Student: Which surface does this nanobody cover? Its target is a RelE/ParE family toxin of a type II toxin-antitoxin system from Campylobacterales.

Target: MQILLTNKAEKFLAKQYKGDPHGIHLVRLFIDTHLQESPNPTTLPNCAKLQGRYKSMGNLWRWRVGRYRIIGDVKSQQLTLEIIEITTRENAY

Starting nanobody: EVQLVESGGGVVQPGGSLRLSCAASGFTLSKYAMSWVRQAPGKGPEWVSSIYRFMGFNLYADSVKGRFTISRDNSKNTLYLQMNSLRPEDTALYYCARDVYYGNEVVYDYSSQGTLVTVSS

Co-folded model of the target and the binder:
């Protein structure tokens, strides 16, 4: 799977690692391995399709990695990571 | 068979420098995330630094940030740790490891035996 990061996602990783290097290490390792190597990352057990207000923004998917979630758009052979953020407790939206 | 063989440890005075090397065989080092880890006598392992397949920045523990630099030479299949401004608290067994994501955690599936770094006057 080809992985692309938006400028927003890259900036989040660079900024957040200063306060949580271990957590960002886990996120980067997940991207390097499970997202990069999977032919269909939406089949991963930590993946869910986004609903509610995200459903109106397109066909987005979310992966939970440690205290973070990675939100991306899957197209054929390409995954674009749109947003990486800190997971709130019961972030149902 | 996967092997990681490190070298470059030794005794150095405070303020000094050392460069550790970790030669990989049995796999292409540039296709994996790699880490340096250290363990001081009587303590548990402490993550030091990691380098990744893609995305252009590396990570460092706060205790070494600005003093240590992780790098690799893909033509030699070798990982490096440049350690500058060494302090007595940097005394530890240093080893390199290959990182794997498993069960929402970092796991080191292969590691070297370690090279001792001693910082003392």

Tutor: A mostly helical face, mixing hydrophobic and charged side chains. All structures and binding effects here are predicted, not measured. Numbering is sequential along each chain, rather than by an antibody scheme. Each round makes substitutions in the reference, the best binder so far.

Student: What do p.Arg53Ile, p.Gly56Lys and p.Asn104Asp do?

Tutor: They come out behind in the prediction, with no reliable binding position. Binder Arg53 had a salt bridge to target Glu37, and binder Asn104 a hydrogen bond to the target's Gly66 backbone. Losing either could matter.

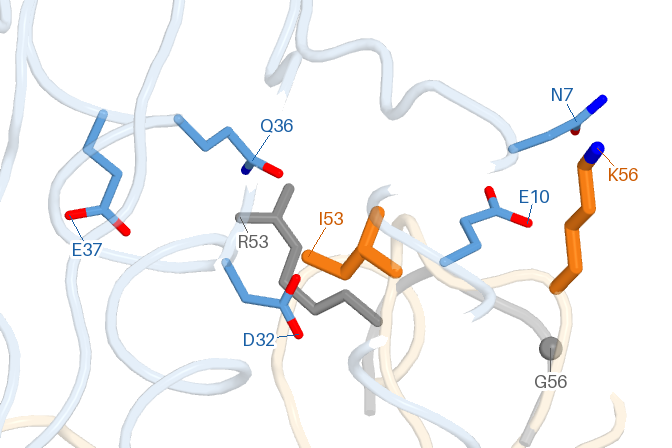
Substitutions p.Arg53Ile and p.Gly56Lys, old side chains gray and new orange, with target residues including Asp32 and Glu37 blue. In every panel, a dashed line is a polar contact in that particular model; a bond that most other predictions lack is treated as absent in the text.

Student: And p.Tyr52Phe with p.Val107Tyr?

Tutor: That pair comes out far ahead and becomes the reference. Binder Phe52 gives up a hydrogen bond to target His25 but packs against His25, Arg28 and now Asp32. Binder Trp47 also gains contact with that histidine. Position 107 makes no lasting contact either way, so Phe52 is the likelier cause, though it is not isolated.

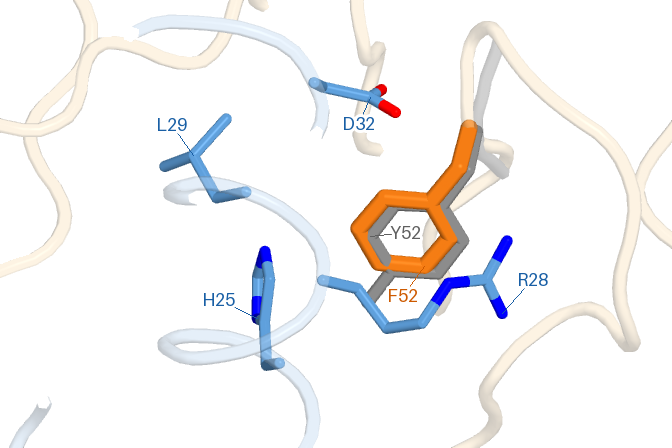
Substitution p.Tyr52Phe beside target His25, Arg28 and Asp32.

Student: What about p.Ser35Ile, p.Phe52Ile and p.Phe57Val?

Tutor: Far behind, without a dependable modelled complex. Two binder rings disappear, including the one against target Leu13, Ala14 and Tyr17. Smaller branched side chains may not fill their places.

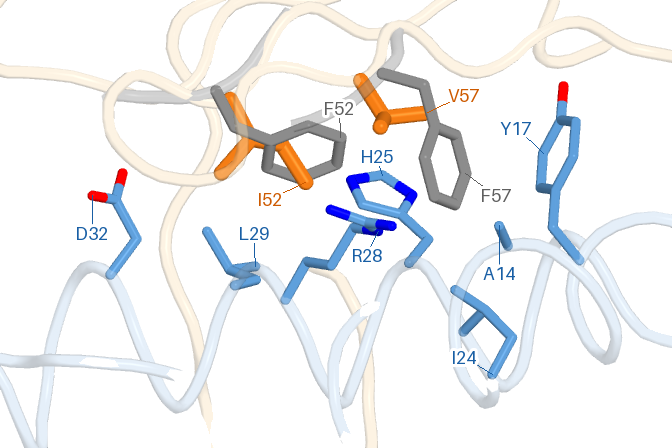
Substitutions p.Phe52Ile and p.Phe57Val near target Tyr17, His25 and Arg28.

Student: How do p.Phe54Ile and p.Phe57Tyr fare?

Tutor: They come out about level, so the reference stays. Binder Ile54 adds target Ile3, Gln36 and a backbone hydrogen bond to Asp32, while binder Tyr57 loses target Leu13 and Tyr17. Gain and loss may cancel.

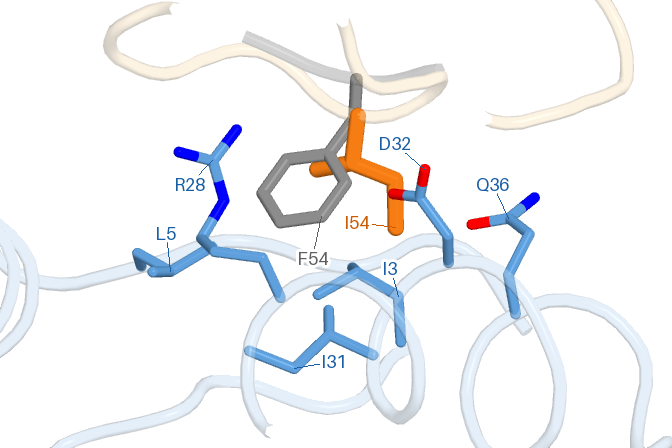
Substitution p.Phe54Ile among target Ile3, Ile31 and Gln36.

Student: And p.Phe52Trp with p.Phe54Lys?

Tutor: The prediction puts them far behind and cannot place the binder reliably. Tryptophan may be too bulky, and lysine brings charge beside the target's hydrophobic Ile31.

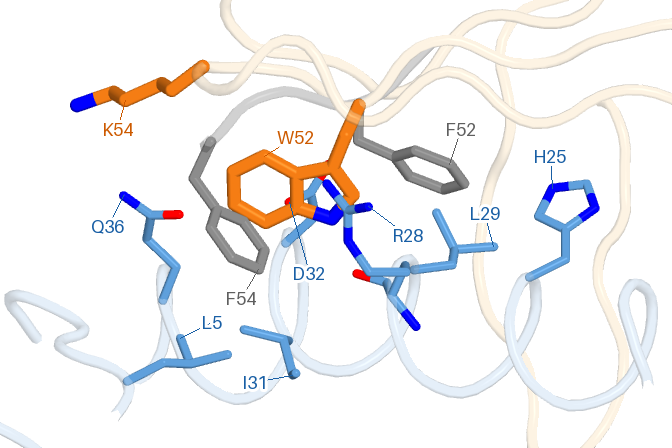
Substitutions p.Phe52Trp and p.Phe54Lys overlaid on the reference pose, near target His25 and Ile31.

Student: What does p.Phe54Val do alone?

Tutor: It comes out ahead and is carried forward. Valine keeps target Ile31 and Asp32, adding contact with Ile3 and a backbone hydrogen bond to Asp32. A compact hydrophobic side chain probably lets the loop settle closer.

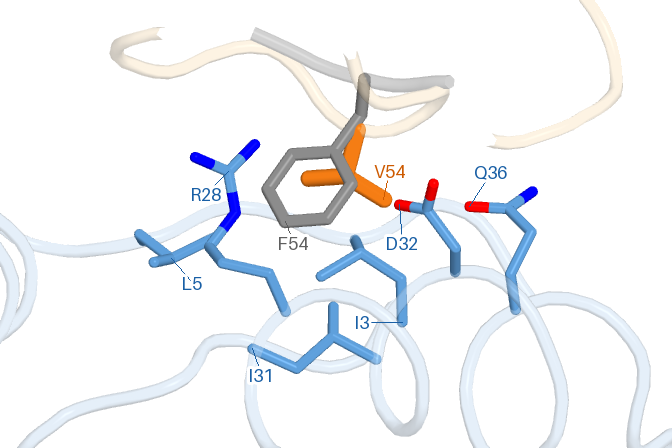
Substitution p.Phe54Val beside target Ile3, Ile31 and Asp32.

Student: Next, p.Phe57Tyr and p.Tyr101Phe?

Tutor: These fall behind. Binder Tyr57 again loses target Leu13 and Tyr17, perhaps because its hydroxyl fits poorly there. Binder Phe101 keeps target Leu26, Leu29, Phe30 and His34, and adds Val65.

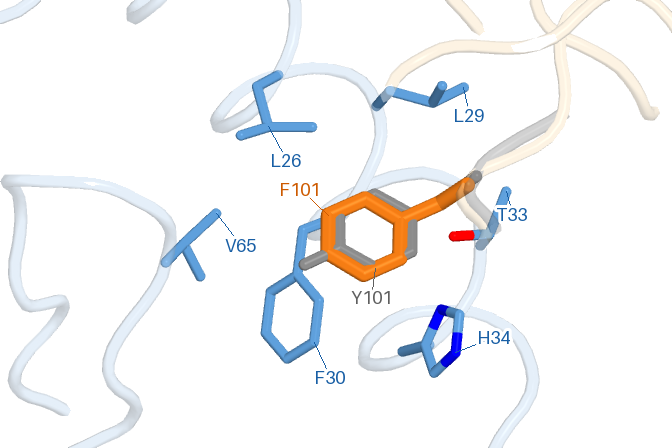
Substitution p.Tyr101Phe near target Leu26, Phe30 and Val65.

Student: What of p.Ser35Val, p.Tyr101Phe and p.Val106Glu?

Tutor: Behind in the prediction. Binder Glu106 trades packing on target His25 for a hydrogen bond, but puts charge against Leu26 and Leu29, which may be costly. The binder's 101 ring also loses target Leu26, and the bond to target Gly66 goes.

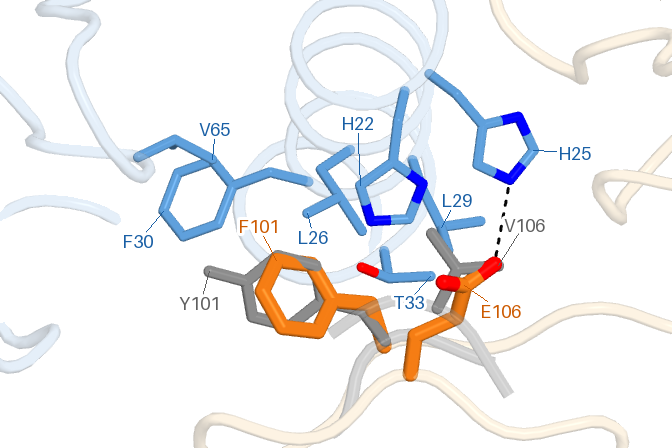
Substitutions p.Tyr101Phe and p.Val106Glu near target His25, Leu26 and Leu29.

Student: And p.Arg53Asn with p.Tyr101Pro?

Tutor: This variant also comes out behind. Binder Asn53 gains a hydrogen bond to target Gln36, but proline reaches only target Leu29 and Thr33, leaving most of the tyrosine's patch. The Gly66 bond is lost too.

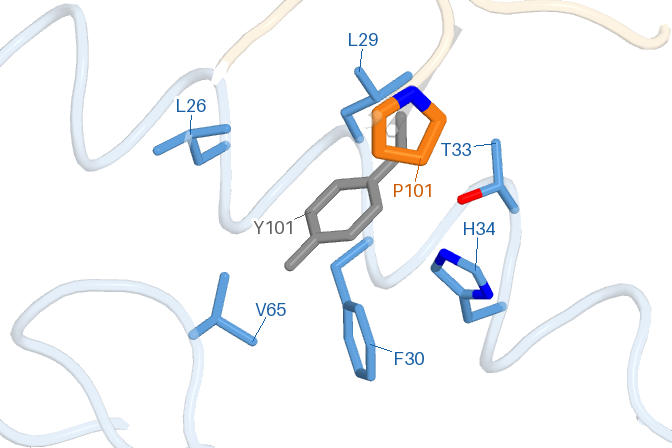
Substitution p.Tyr101Pro beside target Leu29 and Thr33.

Student: How about p.Phe52Tyr and p.Tyr101Met?

Tutor: They land behind the reference. Methionine keeps the ring's partners, and binder Tyr52 regains its hydrogen bond to target His25. However, binder Trp47 and Ser50 lose their contacts with that histidine, and the Gly66 bond goes. One new hydrogen bond need not mean a net gain.

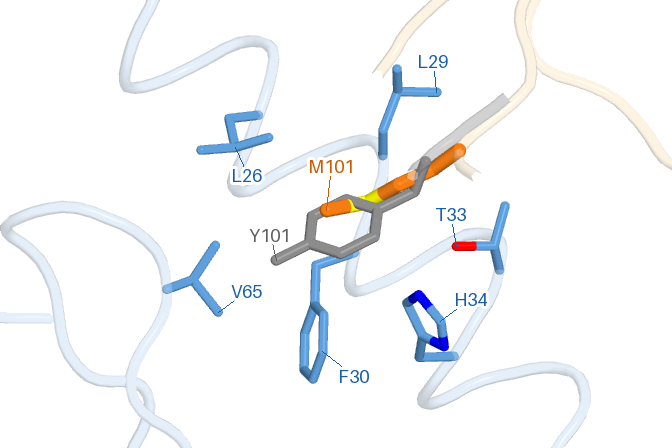
Substitution p.Tyr101Met among target Leu26, Leu29 and Phe30.

Student: What happens with p.Phe52Asp?

Tutor: Alone, it comes out far behind, with no trustworthy placement. It removes the ring and would put negative charge near target Asp32, so lost packing and repulsion are both plausible.

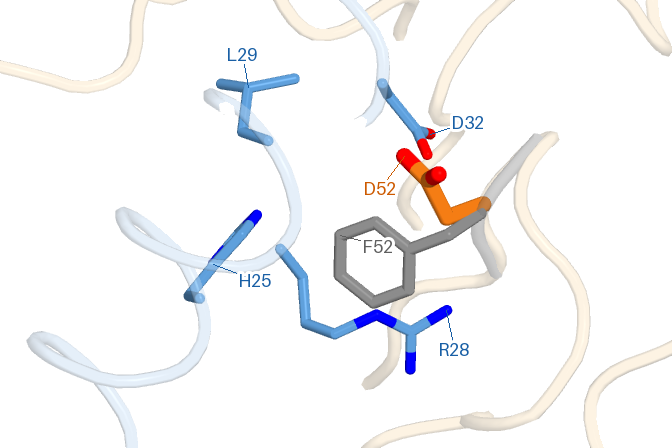
Substitution p.Phe52Asp overlaid on the reference pose, near target Arg28 and Asp32.

Student: And p.Ser35Gln, p.Arg53Lys and p.Asn104Leu?

Tutor: Far behind, and the complex is too uncertain for contacts to explain why. Leucine cannot make asparagine's side-chain hydrogen bond, and glutamine might crowd the small serine's site.

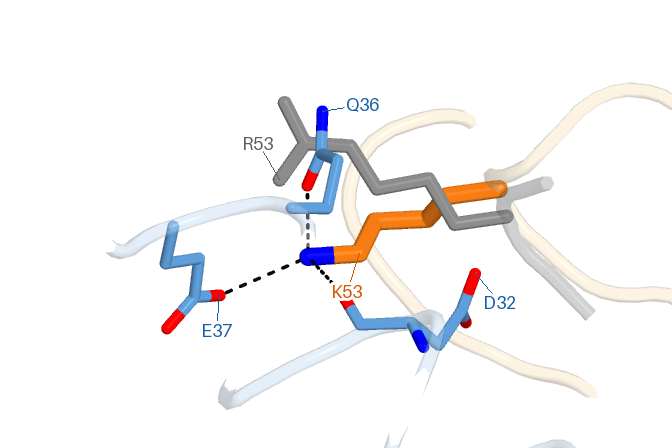
Substitution p.Arg53Lys near target Asp32, Gln36 and Glu37.

Student: What about p.Tyr101Phe with p.Asn104Pro?

Tutor: The prediction places them behind. Phenylalanine keeps the hydrophobic patch, while binder Pro104 exchanges the bond to target Gly66 for a backbone bond to target His22, possibly a poor trade.

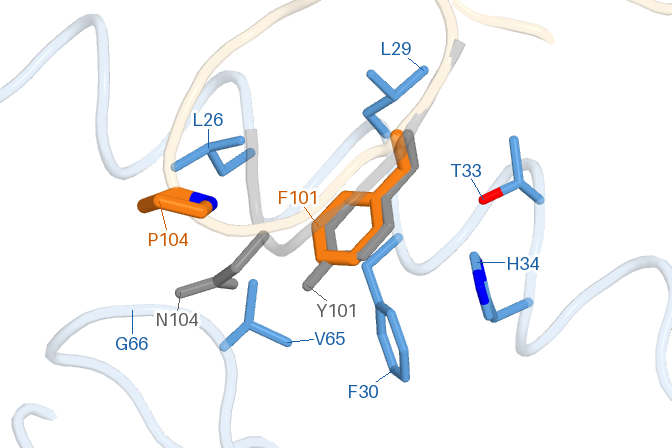
Substitutions p.Tyr101Phe and p.Asn104Pro near target Phe30, Val65 and Gly66.

Student: And p.Gly56Ala, p.Asn58Thr and p.Tyr101Phe?

Tutor: That set comes out far behind. Binder positions 56 and 58 had only grazed the target, but their neighbours suffer: Val54 loses its backbone bond to target Arg28, and Phe57 shifts off target Leu13 and Ala14. The loop's shape may depend on its glycine or asparagine.

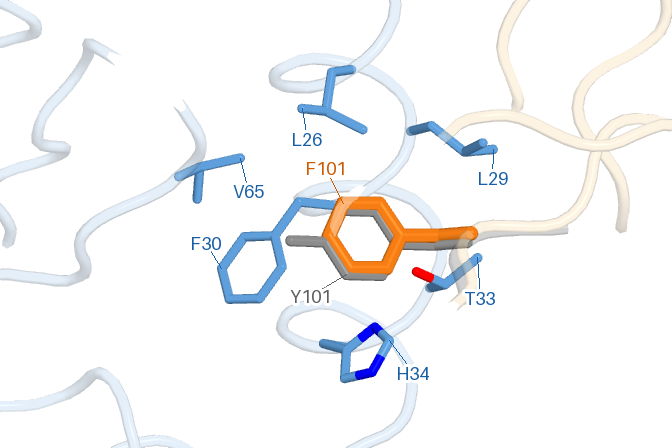
Substitution p.Tyr101Phe beside target Leu29, His34 and Val65.

Student: What does p.Tyr101Thr do by itself?

Tutor: It drops far behind in the prediction. Threonine keeps target Leu29 but loses Leu26, Phe30 and His34, and binder Asn104 releases target Gly66. The large ring seems both to cover the patch and to support its own loop.

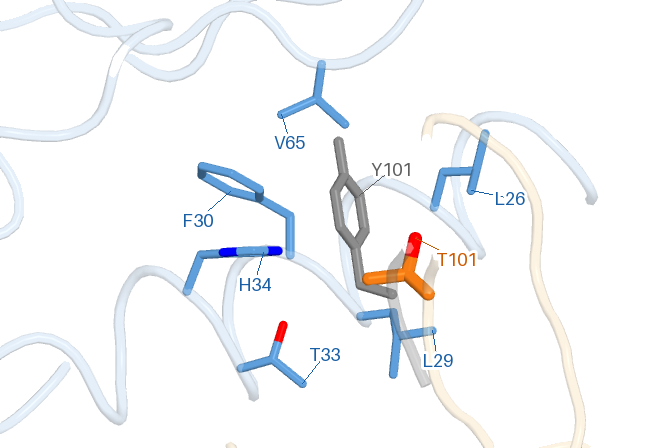
Substitution p.Tyr101Thr near target Leu26, Leu29 and Phe30.

Student: How do p.Val54Ile, p.Met55Asp and p.Phe57Tyr fare?

Tutor: They come out behind. Binder Tyr57 hydrogen-bonds to target Glu10 but leaves Leu13, Ala14 and Tyr17. Binder Ile54 loses packing on target Ile31 and Asp32, and binder Asp55 finds no stable partner. The loop appears to shift.

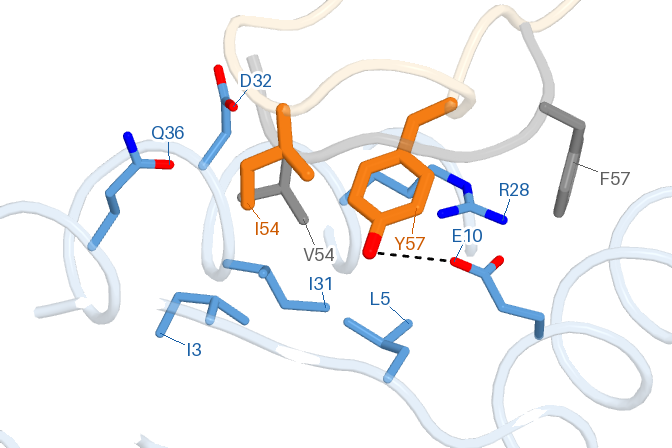
Substitutions p.Val54Ile and p.Phe57Tyr near target Ile3, Glu10 and Arg28.

Student: And p.Val106Pro?

Tutor: Behind the reference. Proline loses target His25, and the Gly66 bond disappears. New backbone bonds from binder Tyr101 to target Thr33 and His34 apparently do not compensate.

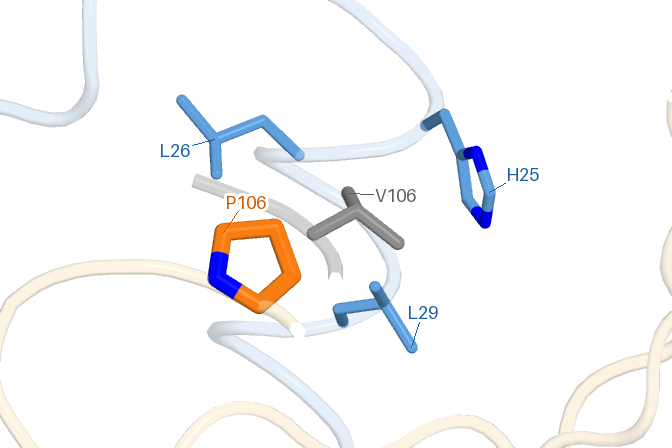
Substitution p.Val106Pro beside target His25, Leu26 and Leu29.

Student: What about p.Phe52Ser, p.Gly56Leu and p.Tyr101Pro?

Tutor: Together they come out far behind, with no convincing bound arrangement. Two packing rings and a flexible glycine vanish at once, so the blame cannot be divided.

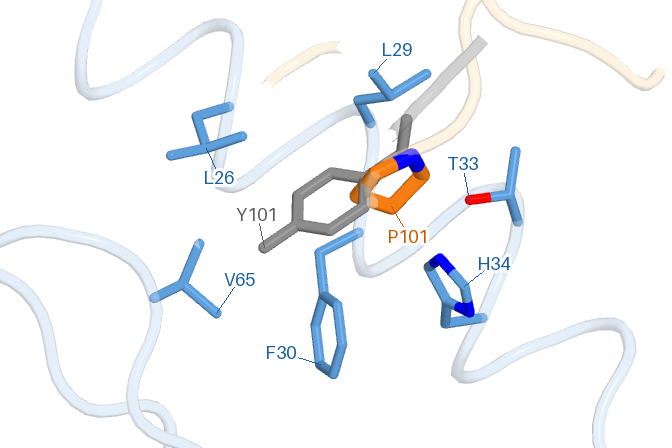
Substitution p.Tyr101Pro near target Leu26, Phe30 and His34.

Student: And p.Arg53Lys, p.Val54Ile and p.Glu105Arg?

Tutor: These come out ahead in the prediction and are kept. Binder Lys53 adds hydrogen bonds to the target's Asp32 backbone and Gln36, plus a salt bridge to Glu37, suiting this acidic stretch. Binder Ile54 packs against target Ile3, Ile31 and Gln36, while binder Arg105 only brushes target Leu26. No substitution can take sole credit.

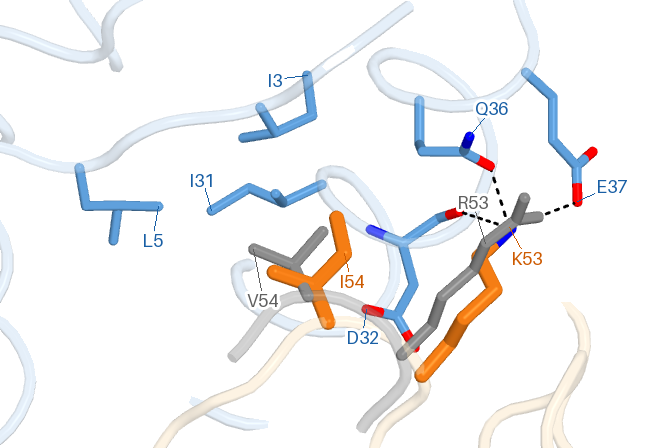
Substitutions p.Val54Ile and p.Arg53Lys near target Ile31, Asp32, Gln36 and Glu37.

Student: Which design is best overall?

Tutor: That one, far ahead of the start in the prediction, with a confidently modelled interface. It carries p.Tyr52Phe, p.Arg53Lys, p.Phe54Ile, p.Glu105Arg and p.Val107Tyr.

Its sequence: EVQLVESGGGVVQPGGSLRLSCAASGFTLSKYAMSWVRQAPGKGPEWVSSIFKIMGFNLYADSVKGRFTISRDNSKNTLYLQMNSLRPEDTALYYCARDVYYGNRVYYDYSSQGTLVTVSS

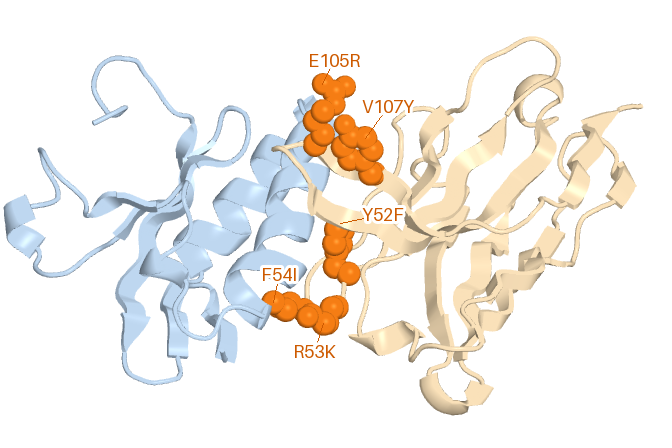
The whole final complex, target pale blue and binder pale orange, with side chains that differ from the start as orange spheres.

Student: So what does this target want from a binder?

Tutor: The predictions favor phenylalanine at binder position 52, against target His25, Arg28 and Asp32, and at 57, against target Leu13, Ala14 and Tyr17. Position 54 suits valine or isoleucine, near target Ile3 and Ile31. Binder Tyr101 and Val106 cover the patch around target Leu26 and Leu29. Around this packing, the favored design has positive Lys53 reaching target Glu37, and Asn104 bonding to the target's Gly66 backbone.

They disfavor aspartate at binder 52, threonine at 101 and proline at 106. Less certainly, because those substitutions came in groups, they argue against charge at 54 or 106, tyrosine at 57, and replacing Ser35, Gly56 or Asn104.